# Editing a nanobody against a bacterial FAA hydrolase family protein

A lone tryptophan sat in a loop at the binding site, amid the many charged side chains of the surrounding helices, strands and loops. The target was a bacterial FAA hydrolase family protein, and the binder was a nanobody. All structures and effects on binding described here were a prediction model's estimates, not measurements.

Target sequence: MTLDELSKILTKAPFPALSGNVYCVGRNYTDHVKELKNELPKEPVIFLKAPSALRTMESSPIACADESFHHEIELVLLIGTHIAMGQKADESAIQGITLGLDLTRRDVQNELKAKGLPWTLAKSFAGSGVLHPFVAFPRGKTLDFKLFVNNDLRQTGTSSDMIFDFGFILNFLLKYQDLQPGDIIYTGTPAGVAGFRQGDEFHFESKALGIDARGRL

Starting nanobody: QVQLQESGGGLVQPGGSLRLSCAASGSTFGIDRMGWYRQDPGKGRELVALIRSGGSTEYAGSVKGRFTISRDNAKNTVYLEMSSLKPEDTAVYYCNAKKTYGDGDDAEFWGQGTQVTVSS

A model of the two together, with the target as the first chain:
């Protein structure tokens, strides 16, 4: 599916079409820090997905997945305007939001981390970026969300538990590059990441976003 | 923190059977695998069996066909059914649970261990 075809499904008017820039934030939820007895990070961990990694909810994203692949439910921002590098931004730059999966080859990621190598092969592969269609960004609300796999609650999160909030993430990225209309940002995942099998049903739920949708892994 | 409590160990004759249980309590949300390891005195722990959230299992070659791991998600409990026990199965058996955090390090939790002795 081309980026233009994905945009027609995921970004209905008045949203901009997807630009192809897919930013991802790692280590952004407090449960990770508390249970590992780590200090809070001072800066977000940033990585990218290629646009060819993106999939809709209408088909299984990964051929022959097994439990070495993990789900990660995330809030995903859609940027609505051009912001030049070095400018300040707030949530007014966010036109849309949705739920997505940051599907991860966990065994590969662990090997790359042990060697101090970039996570690209673990995070940016065909089908690793699953997305629900974008909805209007609800201003001033705390955003709760859930992932069920085969009707079992696997992950539950709230935007108030993020270490780096949306504004912080935007301004961090703006230190290094412009943000463009159609840029998307995966904002991290809460506790409960785990393996899945080919054909497992997943269920996104968020009352704040008006999302209640099912897909196949 | 996750707390793991093993039970079901003991003395059994060769060829006998035992069932080990491990109940997880505390902050159990997000455990992505549970399993059993065993340890002889003065040696490292070796994997016996594990079970993942989706139900897939792995076994050490030495126990395959004789041991079965299972999970009761409602009770946060994992079981190891051991049959056709041999003297070489004698060890302290430890329950293990693992949480995987997205891009952070894993957390592992261990029980106190339960002795299994296979002797006539």
């Amino acid at each position: 599916m081309t980026l233009d075809e994905l945009s027609k499904i995921l970004t209905k008017a008045p949203f901009p079409a997807l630009s192809g820039n897919v930013y991802c934030v790692g280590r952004n939820y407090t449960d990770h820090v508390k249970e590992l007895k780590n200090e809070l990070p001072k800066e977000p961990v940033i990585f990218l997905k290629a646009p060819s990694a993106l999939r809709t909810m209408e088909s299984s994203p990964i051929a022959c997945a097994d439990e070495s692949f993990h789900h990660e439910i995330e809030l995903v921002l859609l940027i609505g305007t051009h912001i030049a590098m070095g400018q300040k931004a707030d949530e007014s730059a966010i036109q849309g939001i949705t739920l997505g999966l940051d599907l991860t080859r966990r065994d590969v990621q662990n090997e790359l981390k042990a060697k101090g190598l970039p996570w690209t092969l673990a995070k940016s592969f065909a089908g690793s970026g699953v997305l629900h269609p974008f909805v209007a960004f609800p201003r001033g609300k705390t955003l709760d969300f859930k992932l069920f796999v085969n009707n079992d609650l696997r992950q539950t999160g709230t935007s108030s538990d993020m270490i780096f909030d949306f504004g912080f993430i935007l301004n961090f990225l703006l230190k290094y590059q412009d943000l463009q209309p159609g840029d998307i940002i995966y904002t991290g995942t809460p506790a409960g990441v785990a393996g899945f099998r080919q054909g497992d049903e997943f269920h996104f739920e968020s009352k704040a976003l008006g999302i209640d949708a099912r897909g196949r892994l | 923190q996750v707390q793991l409590q093993e039970s079901g160990g003991g003395l059994v004759q060769p060829g006998g059977s035992l069932r080990l249980s491990c109940a997880a309590s505390g902050s159990t949300f997000g455990i992505d695998r549970m399993g059993w390891y065993r340890q002889d005195p003065g040696k490292g722990r070796e994997l016996v069996a594990l079970i993942r959230s989706g139900g897939s299992t792995e076994y050490a070659g030495s126990v395959k066909g004789r041991f079965t791991i299972s999970r009761d998600n409602a009770k946060n409990t994992v079981y190891l059914e051991m049959s056709s026990l041999k003297p070489e199965d004698t060890a302290v058996y430890y329950c293990n649970a693992k949480k995987t955090y997205g891009d952070g390090d894993d957390a592992e939790f261990w029980g106190q261990g339960t002795q299994v002795t296979v002797s006539s």

Both chains were numbered sequentially, without an antibody scheme. Each round edited the current lead, the best design so far, and was compared with it.

## Round 1: p.Asp106Glu

The binder's Asp106, in CDR3, only grazed the target's Leu36. Lengthening it was predicted to be advantageous, and the variant became the current lead. Glu106 brushed the target's Leu36 and Asn110, while the binder's Asp103 settled against the target's His32. Such light contacts did not clearly explain the gain.

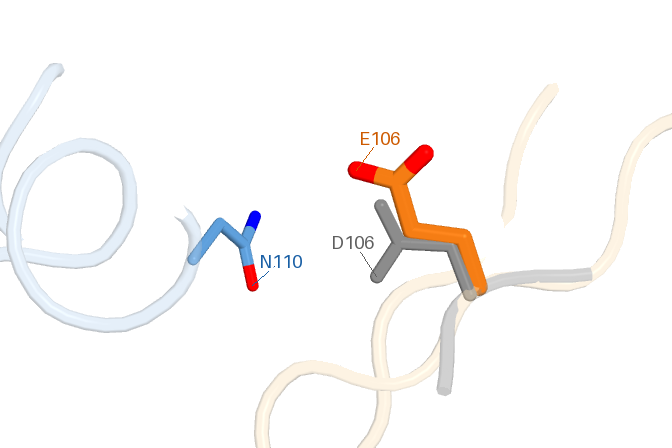
The edit p.Asp106Glu near Asn110, with the old side chain in gray, the new one in orange and the target in blue. Each close-up shows one of several predicted models, with close polar atoms joined by dashes; the text goes by what most predictions agree on, which may be fewer bonds.

## Round 2: p.Tyr101Arg + p.Gly102Tyr + p.Asp105Asn

In CDR3, Tyr101 lay against the target's His32, Glu35 and Leu36, hydrogen-bonding to Glu35, and the Gly102 backbone bonded to the target's Arg106. The binder's Asp105 formed salt bridges with the target's Arg27 and Lys113 and also contacted His32 and Leu36. By the model, the variant was far less likely to bind, and it was discarded. No reliable pose emerged. A lost ring, added bulk or a lost charge could each have been responsible.

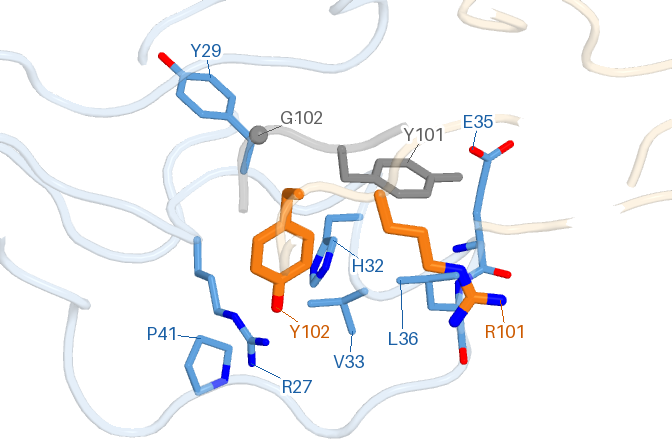
The edits p.Tyr101Arg + p.Gly102Tyr laid onto the earlier pose, near the target's Arg27, His32, Glu35 and Leu36.

## Round 3: p.Thr100Gly

Thr100 of CDR3 rested on the target's His70, Arg106 and Val193. Removing its side chain was inferior by the score, so threonine stayed. Gly100 scarcely reached the target's Gly192 and Val193. In this setting, a new hydrogen bond from the binder's Asp32 to the target's Gly195 backbone apparently could not repay the lost packing.

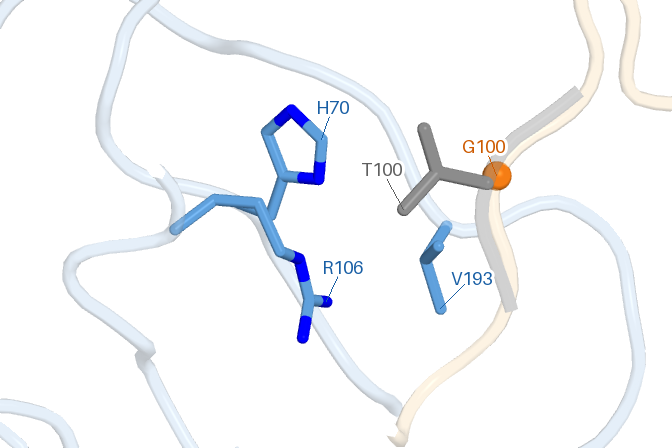
The edit p.Thr100Gly beside the target's His70, Arg106 and Val193.

## Round 4: p.Lys99Arg

Lys99 of CDR3 leaned on the target's Glu35 and formed a salt bridge with it. Arginine was predicted to be tolerated, with no clear gain, and was not adopted. It preserved the bridge, and the binder's Ala107 now touched Glu35 too. Either positive side chain seemed to suit this carboxylate.

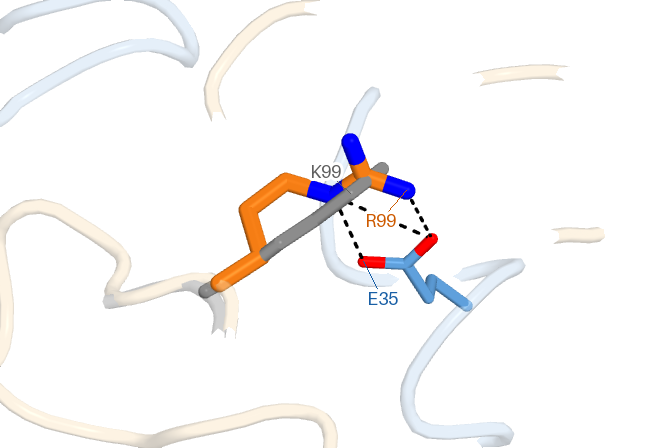
The edit p.Lys99Arg beside the target's Glu35.

## Round 5: p.Ser53Arg + p.Gly55Phe + p.Gly102Arg

In CDR2, Ser53 skimmed the target's Glu67, Arg154 and Ala194, and the Gly55 backbone bonded to Glu67. Gly102 of CDR3 made its backbone bond to the target's Arg106. The combination was predicted to be damaging and was dropped.

Arg53 paired with the target's Asp152 but approached the like charge of Arg154. Both backbone bonds survived, and Arg102 added a salt bridge to the target's Asp31 and bonds to its Tyr29 and Thr189 backbones. However, the binder's Asp103 lost the target's His32, suggesting that the new contacts came at the expense of CDR3's fit.

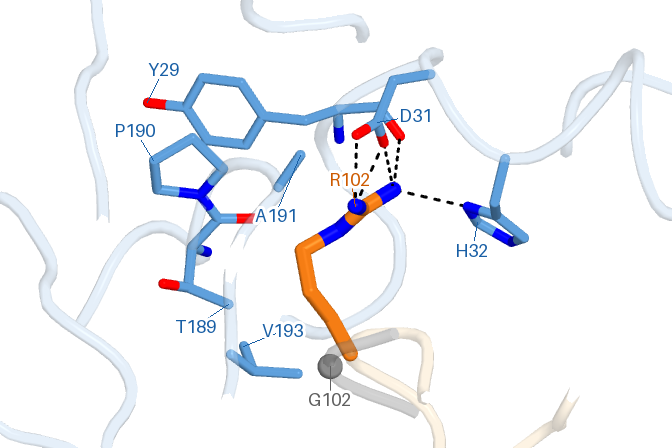
The edit p.Gly102Arg among the target's Tyr29, Asp31, His32 and Thr189.

## Round 6: p.Gly54Asn + p.Asp105Glu

Gly54 of CDR2 bonded through its backbone to the target's Glu67, while Asp105 of CDR3 bridged the target's Arg27 and Lys113 and bonded to His32. The pair scored as far inferior, leaving the current lead in place.

Asn54 reached the target's Ser68 and Gly195 to Arg197, but the binder's Ser56 lost its bonds to Glu67. Glu105 kept the Lys113 bridge while forfeiting the Arg27 bridge and His32 bond. Either disrupted network might have explained the decline.

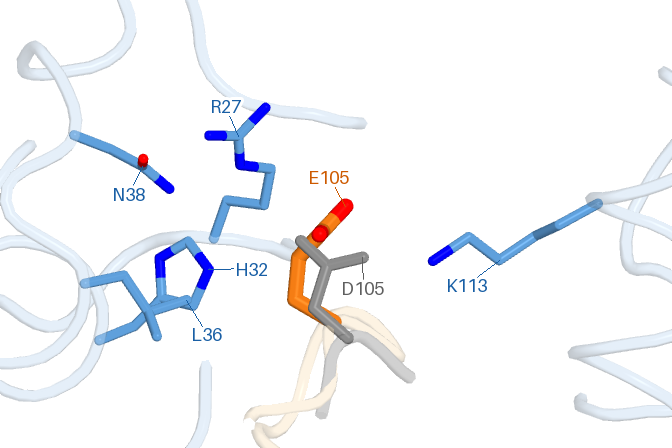
The edit p.Asp105Glu near the target's Arg27, His32, Leu36 and Lys113.

## Round 7: p.Lys99Tyr + p.Gly104Trp + p.Asp105Gly

Within CDR3, Lys99 and Asp105 held their salt bridges, and Gly104 lightly touched the target's Arg106, Gln109, Asn110 and Lys113. The model rated this variant less likely to bind, and it was set aside.

Trp104 lodged against the target's Arg27, Val33, Leu36, Pro41 and Ile163, but Tyr99 found no lasting partner and Gly105 merely grazed Lys113. The added hydrophobic packing probably could not replace the charge pairs.

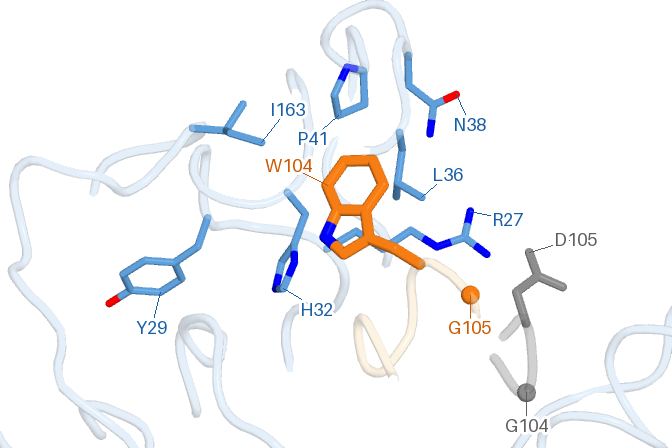
The edits p.Gly104Trp + p.Asp105Gly, with the old binder laid onto the new pose, near the target's Arg27, Leu36, Pro41 and Ile163.

## Round 8: p.Ser53Lys + p.Lys99Arg

Ser53 of CDR2 had only glancing contacts with the target's Glu67, Arg154 and Ala194, whereas Lys99 of CDR3 paired with Glu35. Superior by the score, this variant became the current lead.

Lys53 laid its long side chain against the target's Arg154 and Ala194. Arg99 kept the Glu35 bridge, and the binder's Tyr101 and Ala107 gained contacts with the target's Asp31 and Glu35, respectively. Since Arg99 alone had been neutral, the benefit probably came from Lys53, alone or in partnership with it.

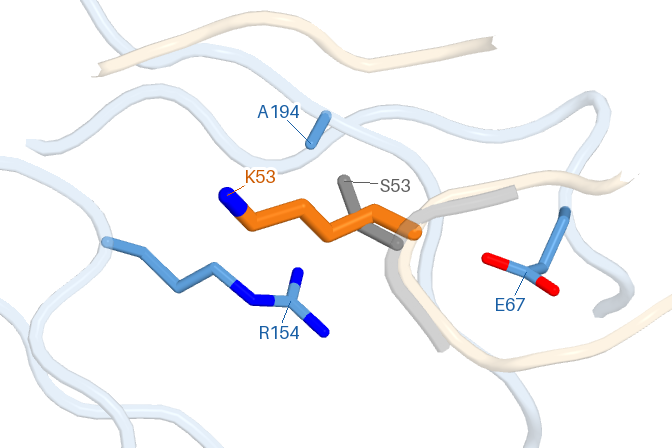
The edit p.Ser53Lys near the target's Glu67, Arg154 and Ala194.

## Round 9: p.Phe29Val

Phe29 of CDR1 covered the target's strand from Leu153 to Thr156. Valine was predicted to be severely damaging and was rejected. It retained only Leu153, so the smaller side chain presumably could not span the strand in this pose.

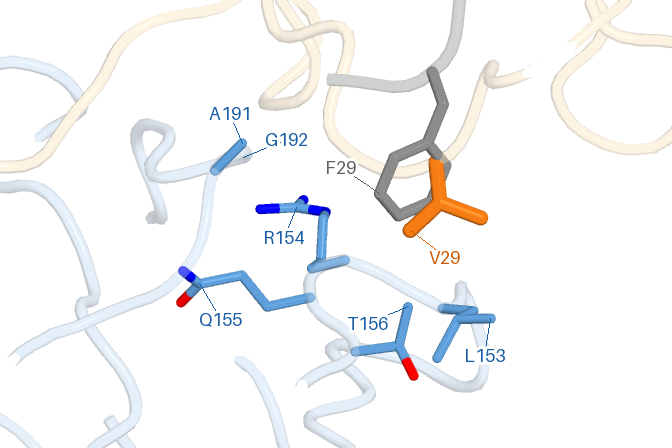
The edit p.Phe29Val beside the target's Leu153 to Thr156.

## Round 10: p.Phe29Val + p.Gly54Thr + p.Thr100Gly

The binder's Phe29 covered that strand, its Gly54 backbone bonded to the target's Glu67 and Arg197, and its Thr100 rested on the target's His70, Arg106 and Val193. With all three replaced, the design was more likely to bind, by the model, and took over as the current lead.

Val29 now reached the target's Leu153, Gln155 and Thr156. Thr54 bonded to Glu67 and Arg197 and nestled against Phe196, while Gly100 formed backbone-to-backbone bonds with Gly192 and Val193. The binder's Lys53 also gained a salt bridge to the target's Asp152, although some other CDR2 contacts disappeared. Val29 and Gly100 had each lost alone, so the edits may have jointly reseated the binder. Thr54 was never tested alone and could not take sole credit.

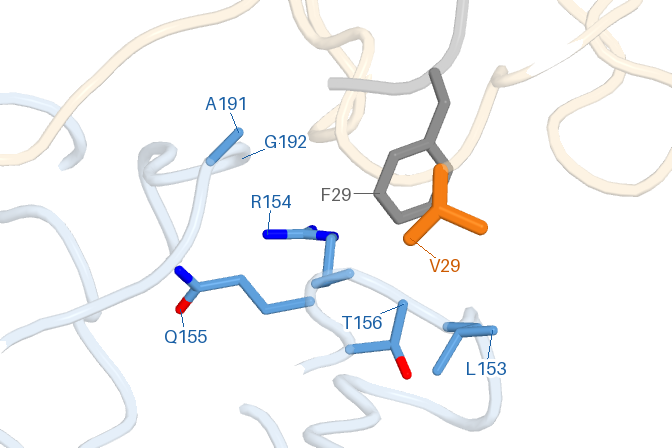
The edit p.Phe29Val near the target's Leu153, Gln155 and Thr156.

## Round 11: p.Gly55Gln + p.Gly102Tyr + p.Gly104Trp

Gly55 of CDR2 grazed the target's Arg197. In CDR3, the Gly102 backbone bonded to the target's Arg106 and Gln109, and Gly104 skimmed the same helix. Replacing these glycines proved far inferior by the score, and none of the edits was kept. The model could not place the binder confidently, perhaps because larger residues crowded the helix or restricted the loops' turns.

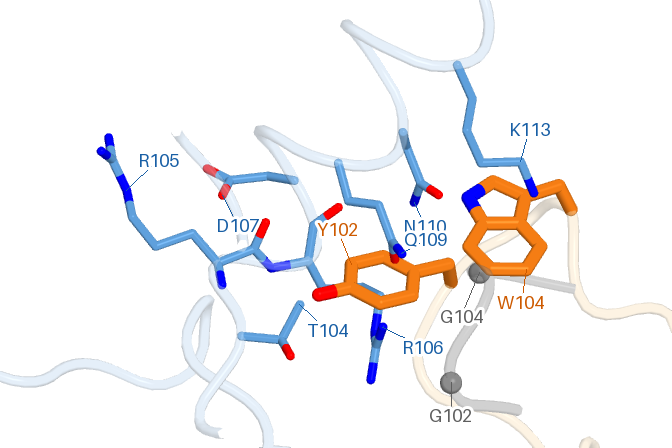
The edits p.Gly102Tyr + p.Gly104Trp laid onto the earlier pose, near the target's Arg106, Gln109, Asn110 and Lys113.

## Round 12: p.Val29Phe + p.Gly104Trp

Val29 of CDR1 sat on the target's Leu153, Gln155 and Thr156, and Gly104 of CDR3 lay lightly against the helix bearing Lys113. The prediction was that the pair was highly damaging, so the current lead stood. Again, no dependable pose appeared. Every variant carrying Trp104 had lost, which made it suspect, but phenylalanine might also have stopped fitting after round 10.

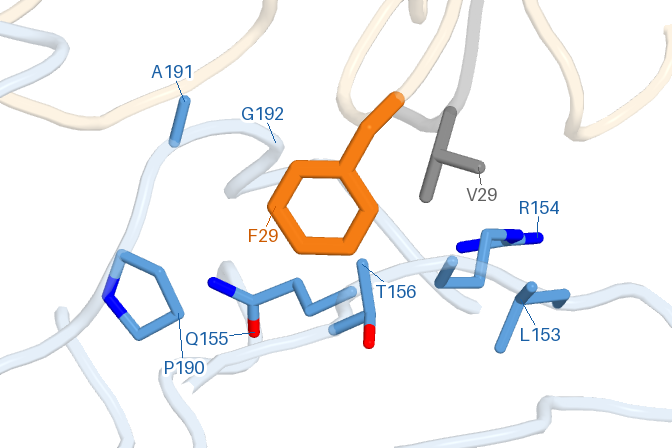
The edit p.Val29Phe laid onto the earlier pose, beside the target's Leu153 to Thr156.

## Round 13: p.Gly30Gln + p.Lys53Trp + p.Ser56His

Gly30 of CDR1 brushed the target's Arg154 and Gly192. In CDR2, Lys53 paired with the target's Asp152 and Ser56 bonded to Glu67. Binding was much less likely, by the model, and the variant was abandoned.

All three new residues touched the target, but the salt bridge and hydrogen bond vanished, and the binder's Val29 lost the strand altogether. Bulk at positions 30 and 53, both against the target's Arg154, may have pushed CDR1 away.

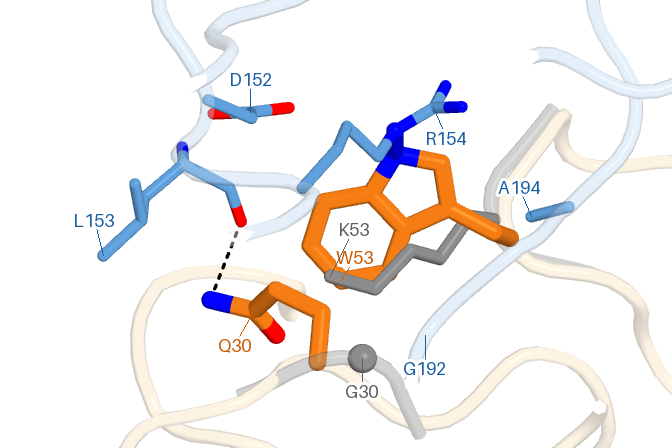
The edits p.Gly30Gln + p.Lys53Trp near the target's Asp152, Leu153 and Arg154.

## Round 14: p.Asp32Ser + p.Gly100Ala + p.Tyr101Gly

Asp32 of CDR1 touched the target's Ala194, and Gly100 of CDR3 bonded to its Gly192 and Val193. The binder's Tyr101 lay against the target's Asp31, His32, Glu35, Leu36 and Ala191, bonding to Glu35 and the Asp31 backbone. The set was inferior by the score and was not retained.

Ala100 preserved the backbone bonds, but Ser32 and Gly101 hardly touched the target. Losing the ring was the likeliest cost, despite a new bridge from the binder's Arg99 to the target's Asp31.

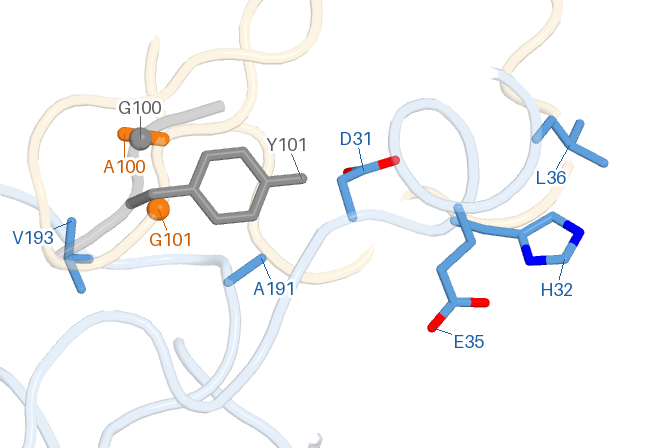
The edits p.Gly100Ala + p.Tyr101Gly near the target's His32, Glu35, Ala191 and Val193.

## Round 15: p.Tyr101Arg

Tyr101 of CDR3 joined the target's Asp31 to Leu36 segment with its Ala191. Arginine here was predicted to be strongly damaging, and tyrosine remained. Despite the nearby acids, Arg101 only skimmed the target's Asp31, Ala191 and Val193. The binder's Arg99, Gly102 and Asp103 lost bonds to the target's Glu35, Gln109 and His32, respectively. The tyrosine therefore seemed to brace the whole loop.

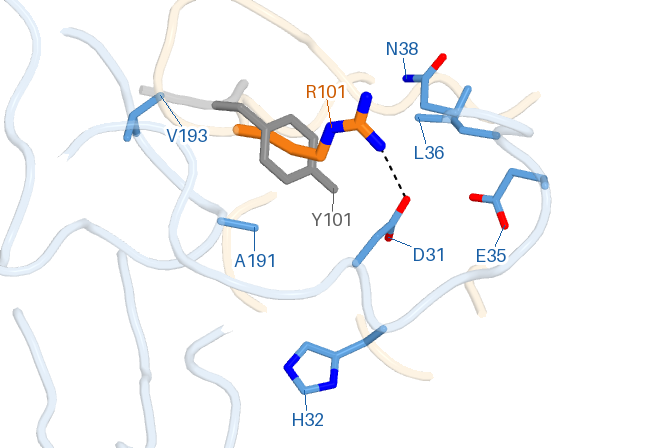
The edit p.Tyr101Arg near the target's Asp31, His32, Glu35 and Leu36.

## The resulting design

The best design came from round 10 and carried p.Phe29Val + p.Ser53Lys + p.Gly54Thr + p.Lys99Arg + p.Thr100Gly + p.Asp106Glu. It was far superior to the start by the score, with a confidently predicted interface.

Final nanobody: QVQLQESGGGLVQPGGSLRLSCAASGSTVGIDRMGWYRQDPGKGRELVALIRKTGSTEYAGSVKGRFTISRDNAKNTVYLEMSSLKPEDTAVYYCNAKRGYGDGDEAEFWGQGTQVTVSS

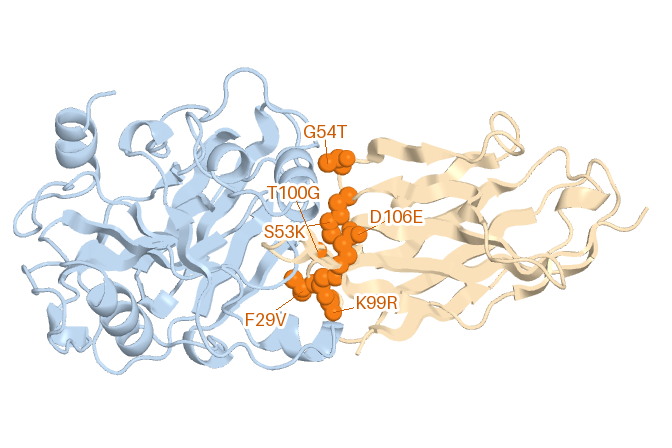
The final complex, with the target in pale blue, the binder in pale orange and side chains differing from the start as orange spheres.

## What the target wanted from a binder

In CDR3, the predictions favored tyrosine at 101 against the target's His32, Glu35 and Leu36, a positive residue at 99 for its Glu35, and aspartates at 103 and 105 facing its Arg27, His32 and Lys113. In CDR2, they favored Lys53 beside the target's Asp152 and Arg154, with small hydroxyl-bearing residues at 54 and 56 for its Glu67. Position 29 needed a hydrophobic side chain on the target's Leu153 to Thr156 strand. Valine served there only alongside Thr54 and Gly100, whose backbone met the target's Gly192 and Val193.

The clearest things to avoid were replacing Tyr101 with arginine and making the edits at 29 or 100 on their own. Variants that enlarged Gly102 or Gly104, or altered Asp105, also consistently fared worse in the predictions, although those edits were never isolated.